Biochemist: Which surface of the Pseudomonas aeruginosa esterase TesA does this 89-residue minibinder cover?

The target is: QTLLVVGDSISAALGLDTSQGWVALLQKRLADEGYDYRVVNASISGDTSAGGLARLPALLAEEKPALVVIELGGNDGLRGMAPAQLQQNLASMAQKARAEGAKVLLLGIQLPPNYGPRYIEAFSRVYGAVAAQEKTALVPFFLEGVGGVQGMMQADGIHPALAAQPRLLENVWPTLKPLL

The starting binder is: ETAAERRRRRRMIVRQYRALQAQVRYLRRALREARRKGAPRSEIRELRSYLRKVSRVFRLFRRVLRSGRPITRRLYRRLERAFDRVLRY

Structural biologist: Its three helices lie across target residues 78–81, 114–119 and 155–159, while its tail reaches a pocket around the target's Ser9. All structures and outcomes here are computed predictions, and real binding may differ.

Biochemist: Call the best design so far the reference. The first trial edits the binder with Phe83Tyr/Leu87Tyr. Phe83 rests on the target's Leu78 and Arg79, and Leu87 on its Ile158. How is binding affected?

Structural biologist: Negatively, by prediction. Tyr83 hydrogen-bonds to target Tyr115 and Tyr87 adds contact with target Leu78, but binder Arg15 loses its hold on target Gly80. Accommodating the tyrosines may shift the first helix.

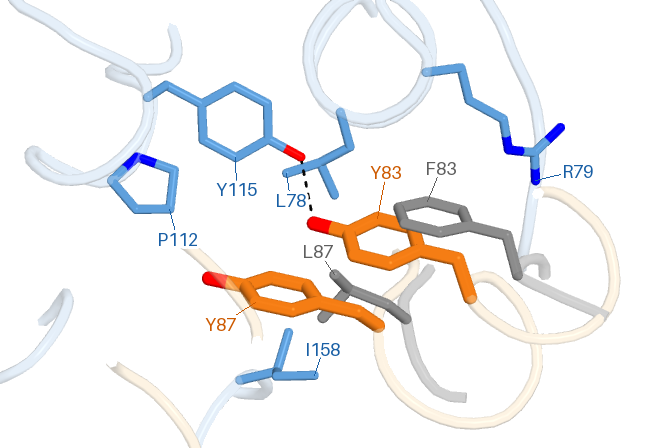
Phe83Tyr/Leu87Tyr, with old side chains gray, new ones orange, and target residues including Leu78, Tyr115 and Ile158 blue. Here and below, any dashes link polar atoms that lie close in one sampled model; only those that persist from model to model count as bonds in the text.

Biochemist: Phe83Asp/Leu87Glu/Tyr89His changes the same pair plus Tyr89, which sits among the target's Asp8, Ile10, Gly74, Leu78 and Ile158. Should I worry about binding?

Structural biologist: Yes, it is predicted to worsen greatly, and the binder has no reliable placement. Putting carboxylates against greasy target side chains is probably costly, though the histidine may contribute.

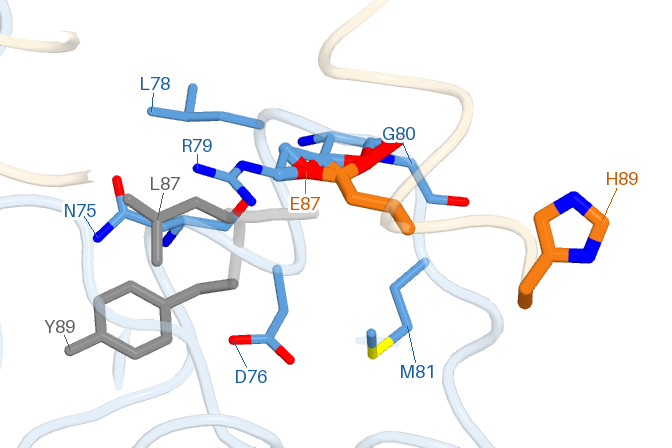
Tyr89His and Leu87Glu near target Asn75, Leu78 and Arg79, with the old binder overlaid on the new pose.

Biochemist: Binder Tyr50 lies against target Ala155 and Asp156, and Leu87 against Ile158. Is complex formation favoured or disfavoured by Tyr50Ser/Leu87Ile?

Structural biologist: Neither; the prediction is about level, so the reference stays. Ser50 hydrogen-bonds to the target's Ala155 backbone, and Ile87 touches its Leu78 and Ile158. The bond may offset the lost ring, while isoleucine preserves hydrophobic contact.

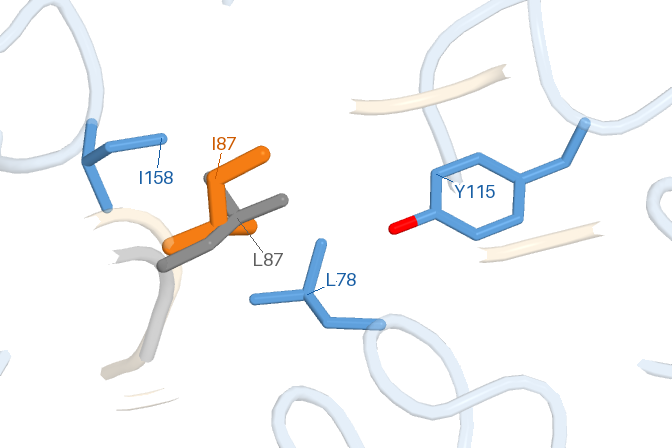
Leu87Ile beside target Leu78, Tyr115 and Ile158.

Biochemist: What does Gln16Arg/Arg88Ser do? Gln16 hydrogen-bonds to the target's Arg79 backbone. Arg88 touches target Gly46 and bonds through its own backbone to target His159.

Structural biologist: It weakens predicted binding. Both backbone bonds survive, and Ser88 adds a hydrogen bond to target Asn75, but Arg16 brings positive charge close to target Arg79. Repulsion is a plausible cause.

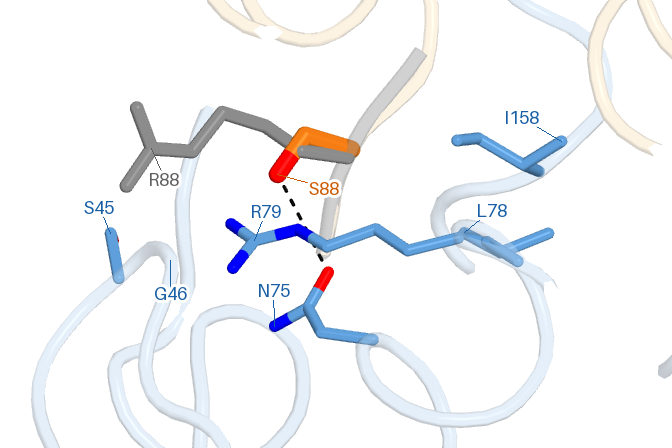
Arg88Ser beside target Ser45, Gly46 and Asn75.

Biochemist: Next is Met12Gln/Lys37Gln/Asp84Leu/Leu87Phe. On the target, Met12 touches Gly80 and Met81, Lys37 grazes Gln150, Asp84 forms a salt bridge with Arg79, and Leu87 meets Ile158. Is this a worse binder than the reference?

Structural biologist: Yes, it is expected to bind worse. Gln12 bonds to the target's Arg79 backbone, Leu84 leans on that arginine, and Phe87 spreads onto target Leu78 and Tyr115. Gln37 changes little. Binder Gln16 loses its packing against Arg79, but the contacts single out no cause.

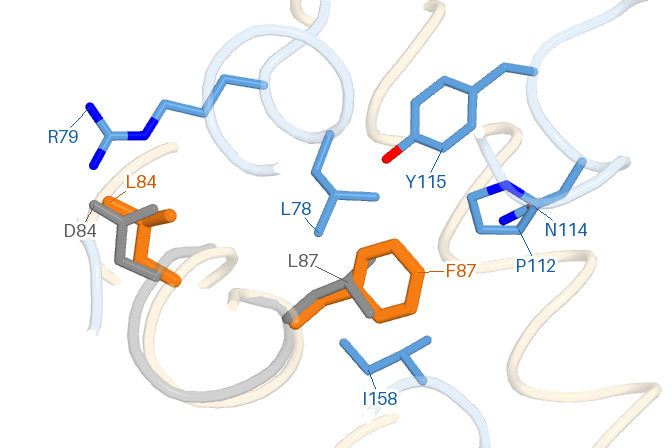
Leu87Phe and Asp84Leu with target Leu78, Arg79, Tyr115 and Ile158.

Biochemist: How is binding affected by Leu27Tyr/Arg88Ser? Leu27 only brushes target Ala155 and Asp156, while Arg88 lies against target Gly46.

Structural biologist: Positively, in the prediction, and this becomes the reference. Tyr27 rests on target Asp156 and hydrogen-bonds to its backbone; Ser88 keeps the backbone bond to target His159. Tyrosine's reach and hydroxyl probably suit that loop, although neither edit is tested alone.

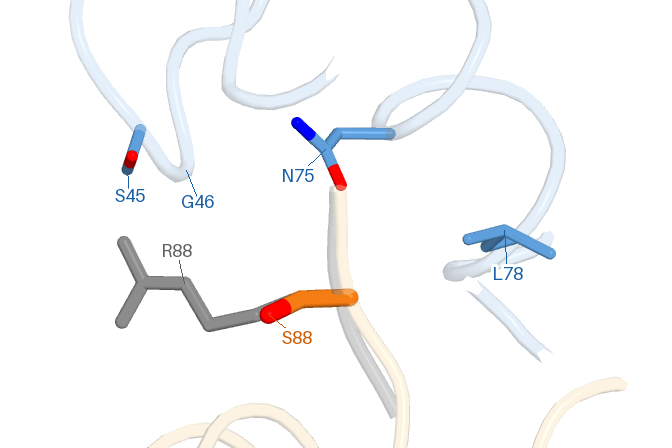
Arg88Ser with target Gly46, Asn75 and Leu78.

Biochemist: Now Arg15Asn/Arg18Ser/Tyr26Leu/Tyr27Lys. On the target, Arg15 holds Gly80 and Tyr119, Arg18 grazes Asn114, Tyr26 covers Gly157, and Tyr27 bonds to Asp156. Should I worry about binding?

Structural biologist: Yes, it is predicted to worsen. Lys27 keeps the bond to target Asp156, but binder Gln23 loses its own. Asn15 and Ser18 hardly reach the target, and Leu26 makes no lasting contact. The shorter side chains seem unable to span the gap.

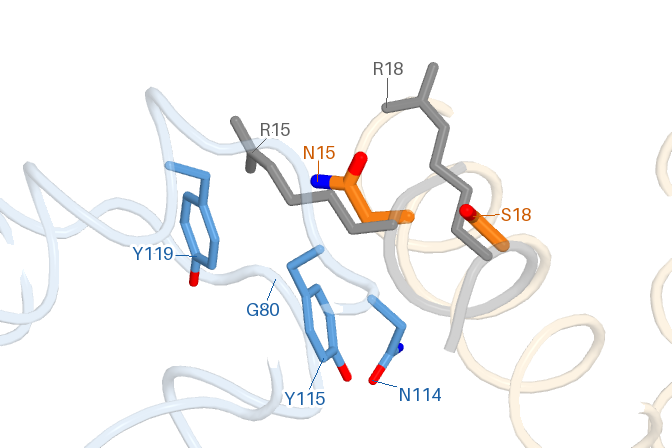
Arg15Asn and Arg18Ser near target Gly80, Asn114, Tyr115 and Tyr119.

Biochemist: Binder Glu80 pairs with target Arg79, and binder Tyr89 occupies the pocket. Does Glu80Tyr/Tyr89Arg favour or disfavour the complex?

Structural biologist: It is predicted to disfavour it strongly, with no dependable pose. Removing a salt bridge and offering a charge to a largely nonpolar pocket could both hurt.

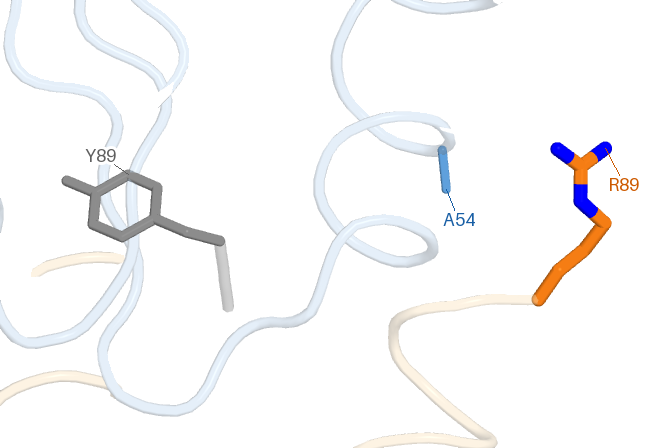
Tyr89Arg near target Ala54, with the old binder overlaid on the new pose.

Biochemist: What does Gln23Tyr/Glu46Tyr/Asp84Val/Arg85Lys do? Gln23 bonds to the target's Asp156 backbone, Glu46 skims its Ala155, Asp84 pairs with its Arg79, and Arg85 has no regular partner.

Structural biologist: It greatly weakens modelled binding, leaving the placement too uncertain to read contacts. A bulky ring may not fit where Gln23 sits, but that is conjecture with so many edits together.

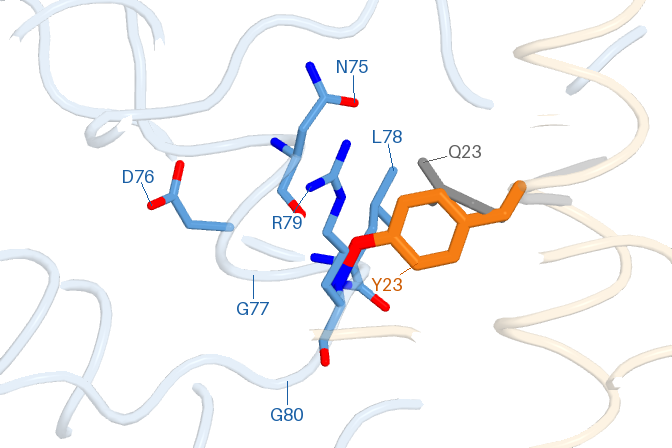
Gln23Tyr near target Asn75, Leu78 and Arg79, with the old binder overlaid on the new pose.

Biochemist: In this reference, Met12 touches target Met81, and Glu80 bridges to target Arg79. Is the binder worse after Met12Ile/Glu80Asp?

Structural biologist: No, predicted binding is about the same, and the edits are not kept. Ile12 settles on target Gly80, and Asp80 retains the salt bridge. Both preserve the original chemistry, which probably explains the tolerance.

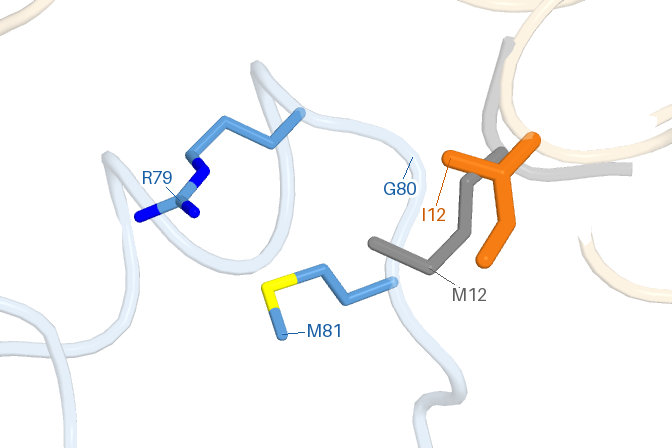
Met12Ile beside target Arg79, Gly80 and Met81.

Biochemist: How is binding affected by Met12Gln/Ala19Gln/Ala22His? The old residues touch the target's Met81, Tyr115 and Asn114, respectively.

Structural biologist: Very negatively, by prediction. All the new side chains hydrogen-bond to target backbone: Gln12 at Arg79, Gln19 at Gly77 and Leu78, and His22 at Asn114. Yet binder Arg15 loses target Gly80 and Tyr119. Larger residues in place of the alanines may push the helix out of position, so extra bonds need not help.

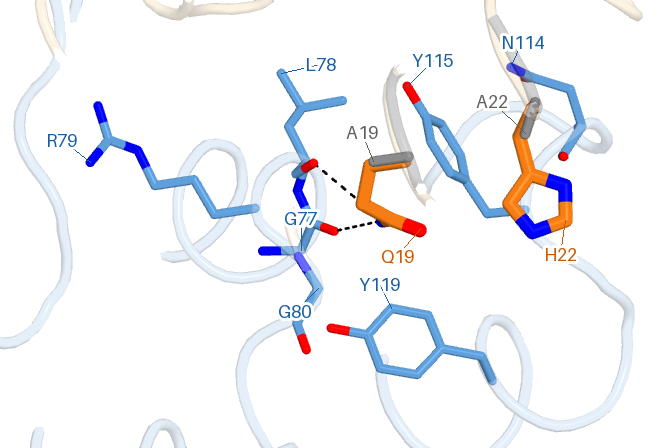
Ala19Gln and Ala22His near target Leu78, Asn114 and Tyr115, with the old binder overlaid on the new pose.

Biochemist: Then Met12Tyr/Gln16Met/Arg18Asn. Met12 meets target Met81, Gln16 bonds to target Arg79, and Arg18 brushes target Asn114. Any cause for worry?

Structural biologist: Yes, binding is expected to weaken. Tyr12 and Asn18 make only glancing contact. Met16 still lies against target Arg79 but lacks the amide that bonds to its backbone, which may account for part of the loss.

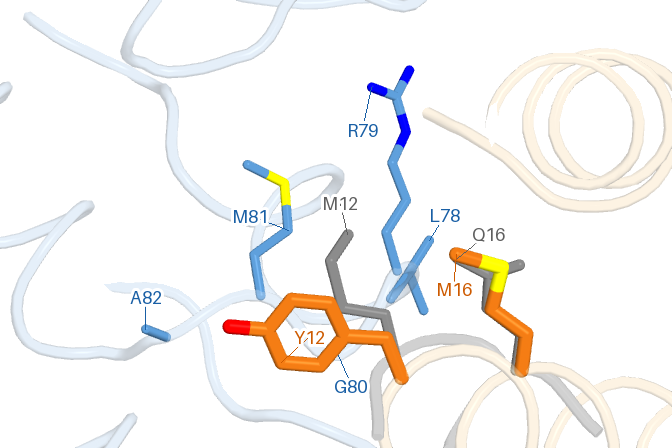
Met12Tyr and Gln16Met beside target Arg79, Gly80 and Met81.

Biochemist: Is the complex favoured or disfavoured by Tyr27Leu/Ser88Arg/Tyr89Trp? Tyr27 bonds to target Asp156, Ser88's backbone bonds to target His159, and Tyr89 fills the pocket.

Structural biologist: Disfavoured, as modelled. Leu27 loses the bond, Arg88 returns to target Gly46, and Trp89 reaches target Ile109 and Leu143. This is simply the starting binder with Trp89, so undoing the earlier gain could explain the drop without tryptophan being harmful.

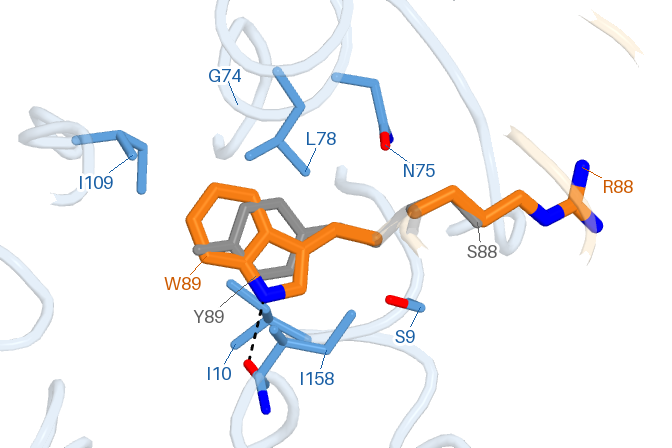
Tyr89Trp and Ser88Arg with target Ser9, Ile10, Leu78 and Ile109.

Biochemist: What does Met12His/Ala19Trp/Lys37Thr/Tyr50Lys do? On the target, Met12 touches Met81, Ala19 touches Tyr115, and Tyr50 covers Ala155 and Asp156. Binder Lys37 has no stable contact.

Structural biologist: It sharply weakens predicted binding, and no trustworthy arrangement emerges. Tryptophan at binder position 19 fits the suspicion that bulk there obstructs the helix, though the other edits may share the blame.

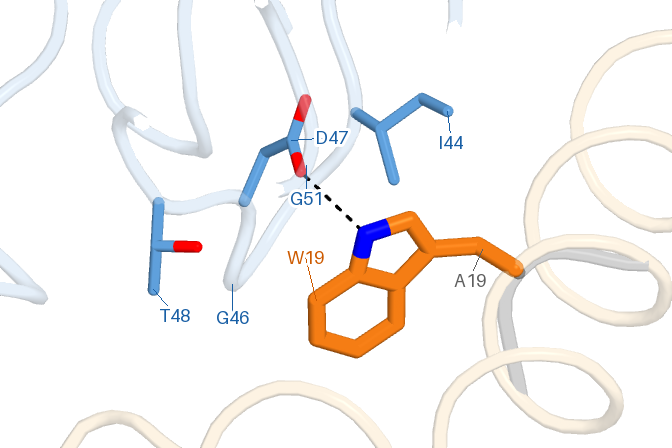
Ala19Trp near target Ile44, Gly46 and Asp47, with the old binder overlaid on the new pose.

Biochemist: Is the binder worse after Met12Leu/Gln16Tyr/Tyr27Arg/Glu46Leu? Gln16 and Tyr27 bond to target backbone at Arg79 and Asp156, Met12 touches target Met81, and Glu46 grazes target Ala155.

Structural biologist: Yes, far worse by prediction, with its position unresolved. Disturbing backbone bonds on both sides of the site could be responsible, but there are no reliable contacts to confirm it.

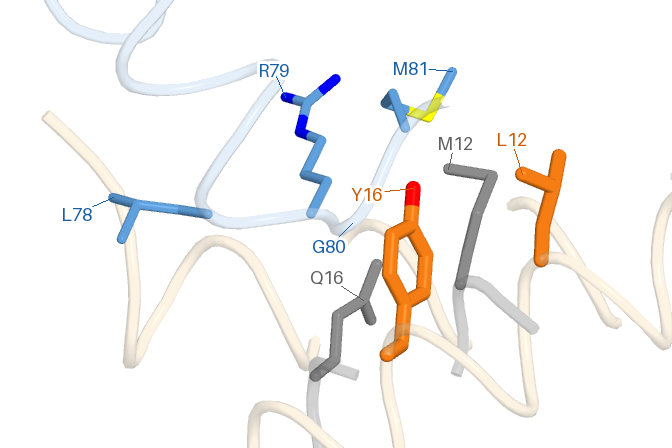
Gln16Tyr and Met12Leu with target Leu78, Arg79, Gly80 and Met81.

Biochemist: How is binding affected by Ala19Gly/Val54Thr/Glu80Asp/Tyr89Leu? Ala19 touches target Tyr115, Val54 has no consistent contact, Glu80 pairs with target Arg79, and Tyr89 sits in the pocket.

Structural biologist: Very positively, by prediction, making this the reference. Leu89 nestles against the target's Ile10, Gly74, Leu78 and Ile158, keeping the backbone bonds to its Ser9, Gly46 and Asn75. Asp80 keeps the salt bridge, and Thr54 stays off the interface. Gly19 scarcely touches the target, while binder Arg18's backbone gains a bond to target Asn114. Glycine may let the helix settle closer, and leucine may fit the pocket more easily, but their contributions cannot be separated.

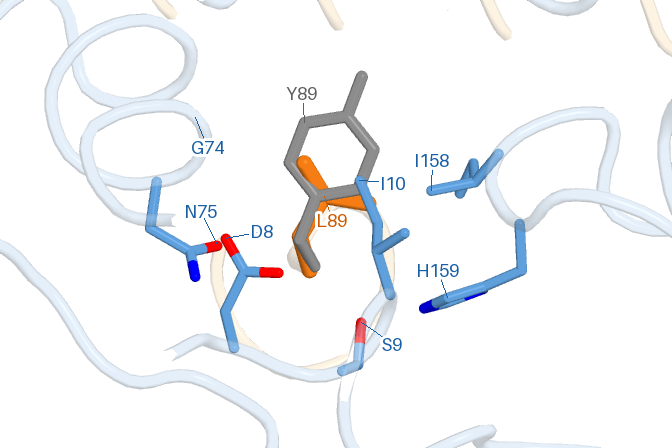
Tyr89Leu among target Ser9, Ile10, Gly74, Asn75 and Ile158.

Biochemist: In Phe58Tyr/Arg69Gln/Asp84Val, only Asp84 has a steady partner, through its salt bridge to target Arg79. Should I worry about binding?

Structural biologist: No, it is predicted to improve slightly, and all three edits enter the reference. Val84 lies against target Arg79, while Tyr58 and Gln69 remain unengaged. Binder Asp80 may suffice to pair with that charge, though the source of the small gain is unclear.

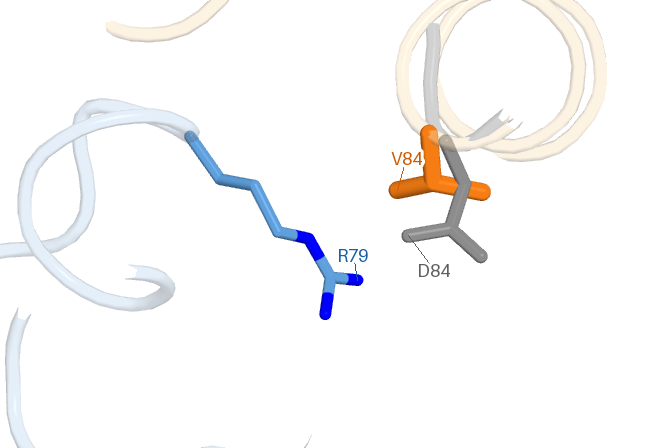
Asp84Val beside target Arg79.

Biochemist: What does Gly19Leu/Leu87Met do? Gly19 just skims target Asn114 and Tyr115, and Leu87 rests on target Ile158.

Structural biologist: It greatly weakens computed binding. Leu19 presses against target Leu78 and Tyr115, binder Arg15 loses packing against target Gly80 and Tyr115, and Met87 makes only faint contact. Crowding at position 19 again seems likely, perhaps compounded by looser packing at 87.

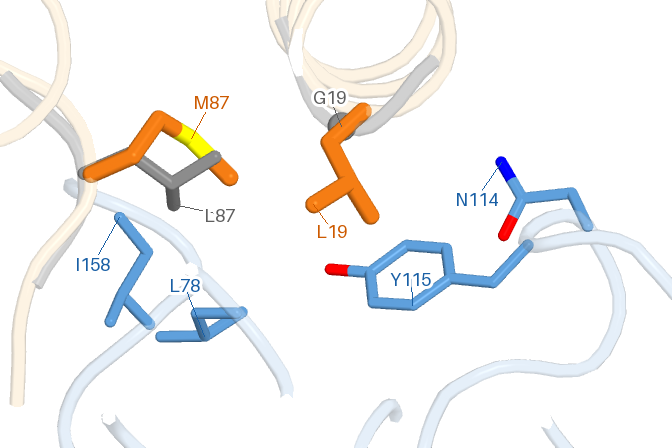
Gly19Leu/Leu87Met with target Leu78, Asn114, Tyr115 and Ile158.

Biochemist: Which design comes out best overall?

Structural biologist: The one carrying Ala19Gly/Leu27Tyr/Val54Thr/Phe58Tyr/Arg69Gln/Glu80Asp/Asp84Val/Arg88Ser/Tyr89Leu. It is predicted to bind far better than the start, with a confidently modelled interface.

Its sequence is: ETAAERRRRRRMIVRQYRGLQAQVRYYRRALREARRKGAPRSEIRELRSYLRKTSRVYRLFRRVLRSGQPITRRLYRRLDRAFVRVLSL

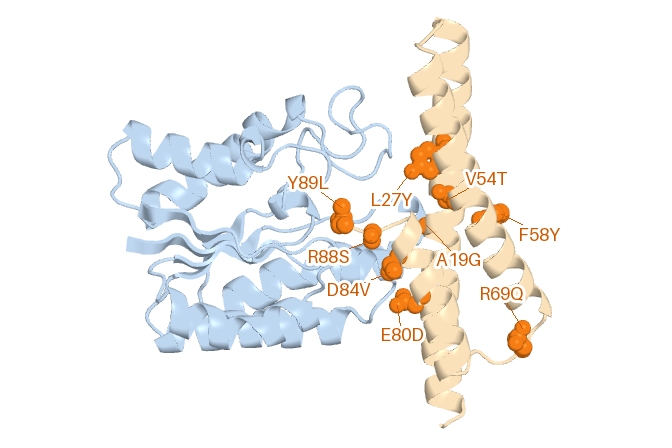
The whole final complex, with the target pale blue, the binder pale orange, and side chains that differ from the start as orange spheres.

Biochemist: So what does this target want from a binder?

Structural biologist: The predictions favour a tail whose backbone hydrogen-bonds to the target's Ser9, Gly46 and Asn75, with a hydrophobic side chain at binder position 89, leucine in the best design. Nearby, they favour nonpolar binder residues such as Phe83 and Leu87 over target Leu78 and Ile158, and an acid at binder position 80 facing target Arg79. With that acid present, position 84 can be valine.

Along the binder's first helix, they favour side chains that reach exposed target backbone: Arg15 to Gly80, Gln16 to Arg79, and Gln23 and Tyr27 to Asp156. Binder Tyr26 and methionine or isoleucine at 12 add packing, while position 19 does best tiny.

Because the edits come in groups, each preference is an inference. Still, the predictions argue against bulk at binder position 19, charge at 83, 87 or 89, a positive residue at 16, and new contacts gained at the cost of dislodging Arg15.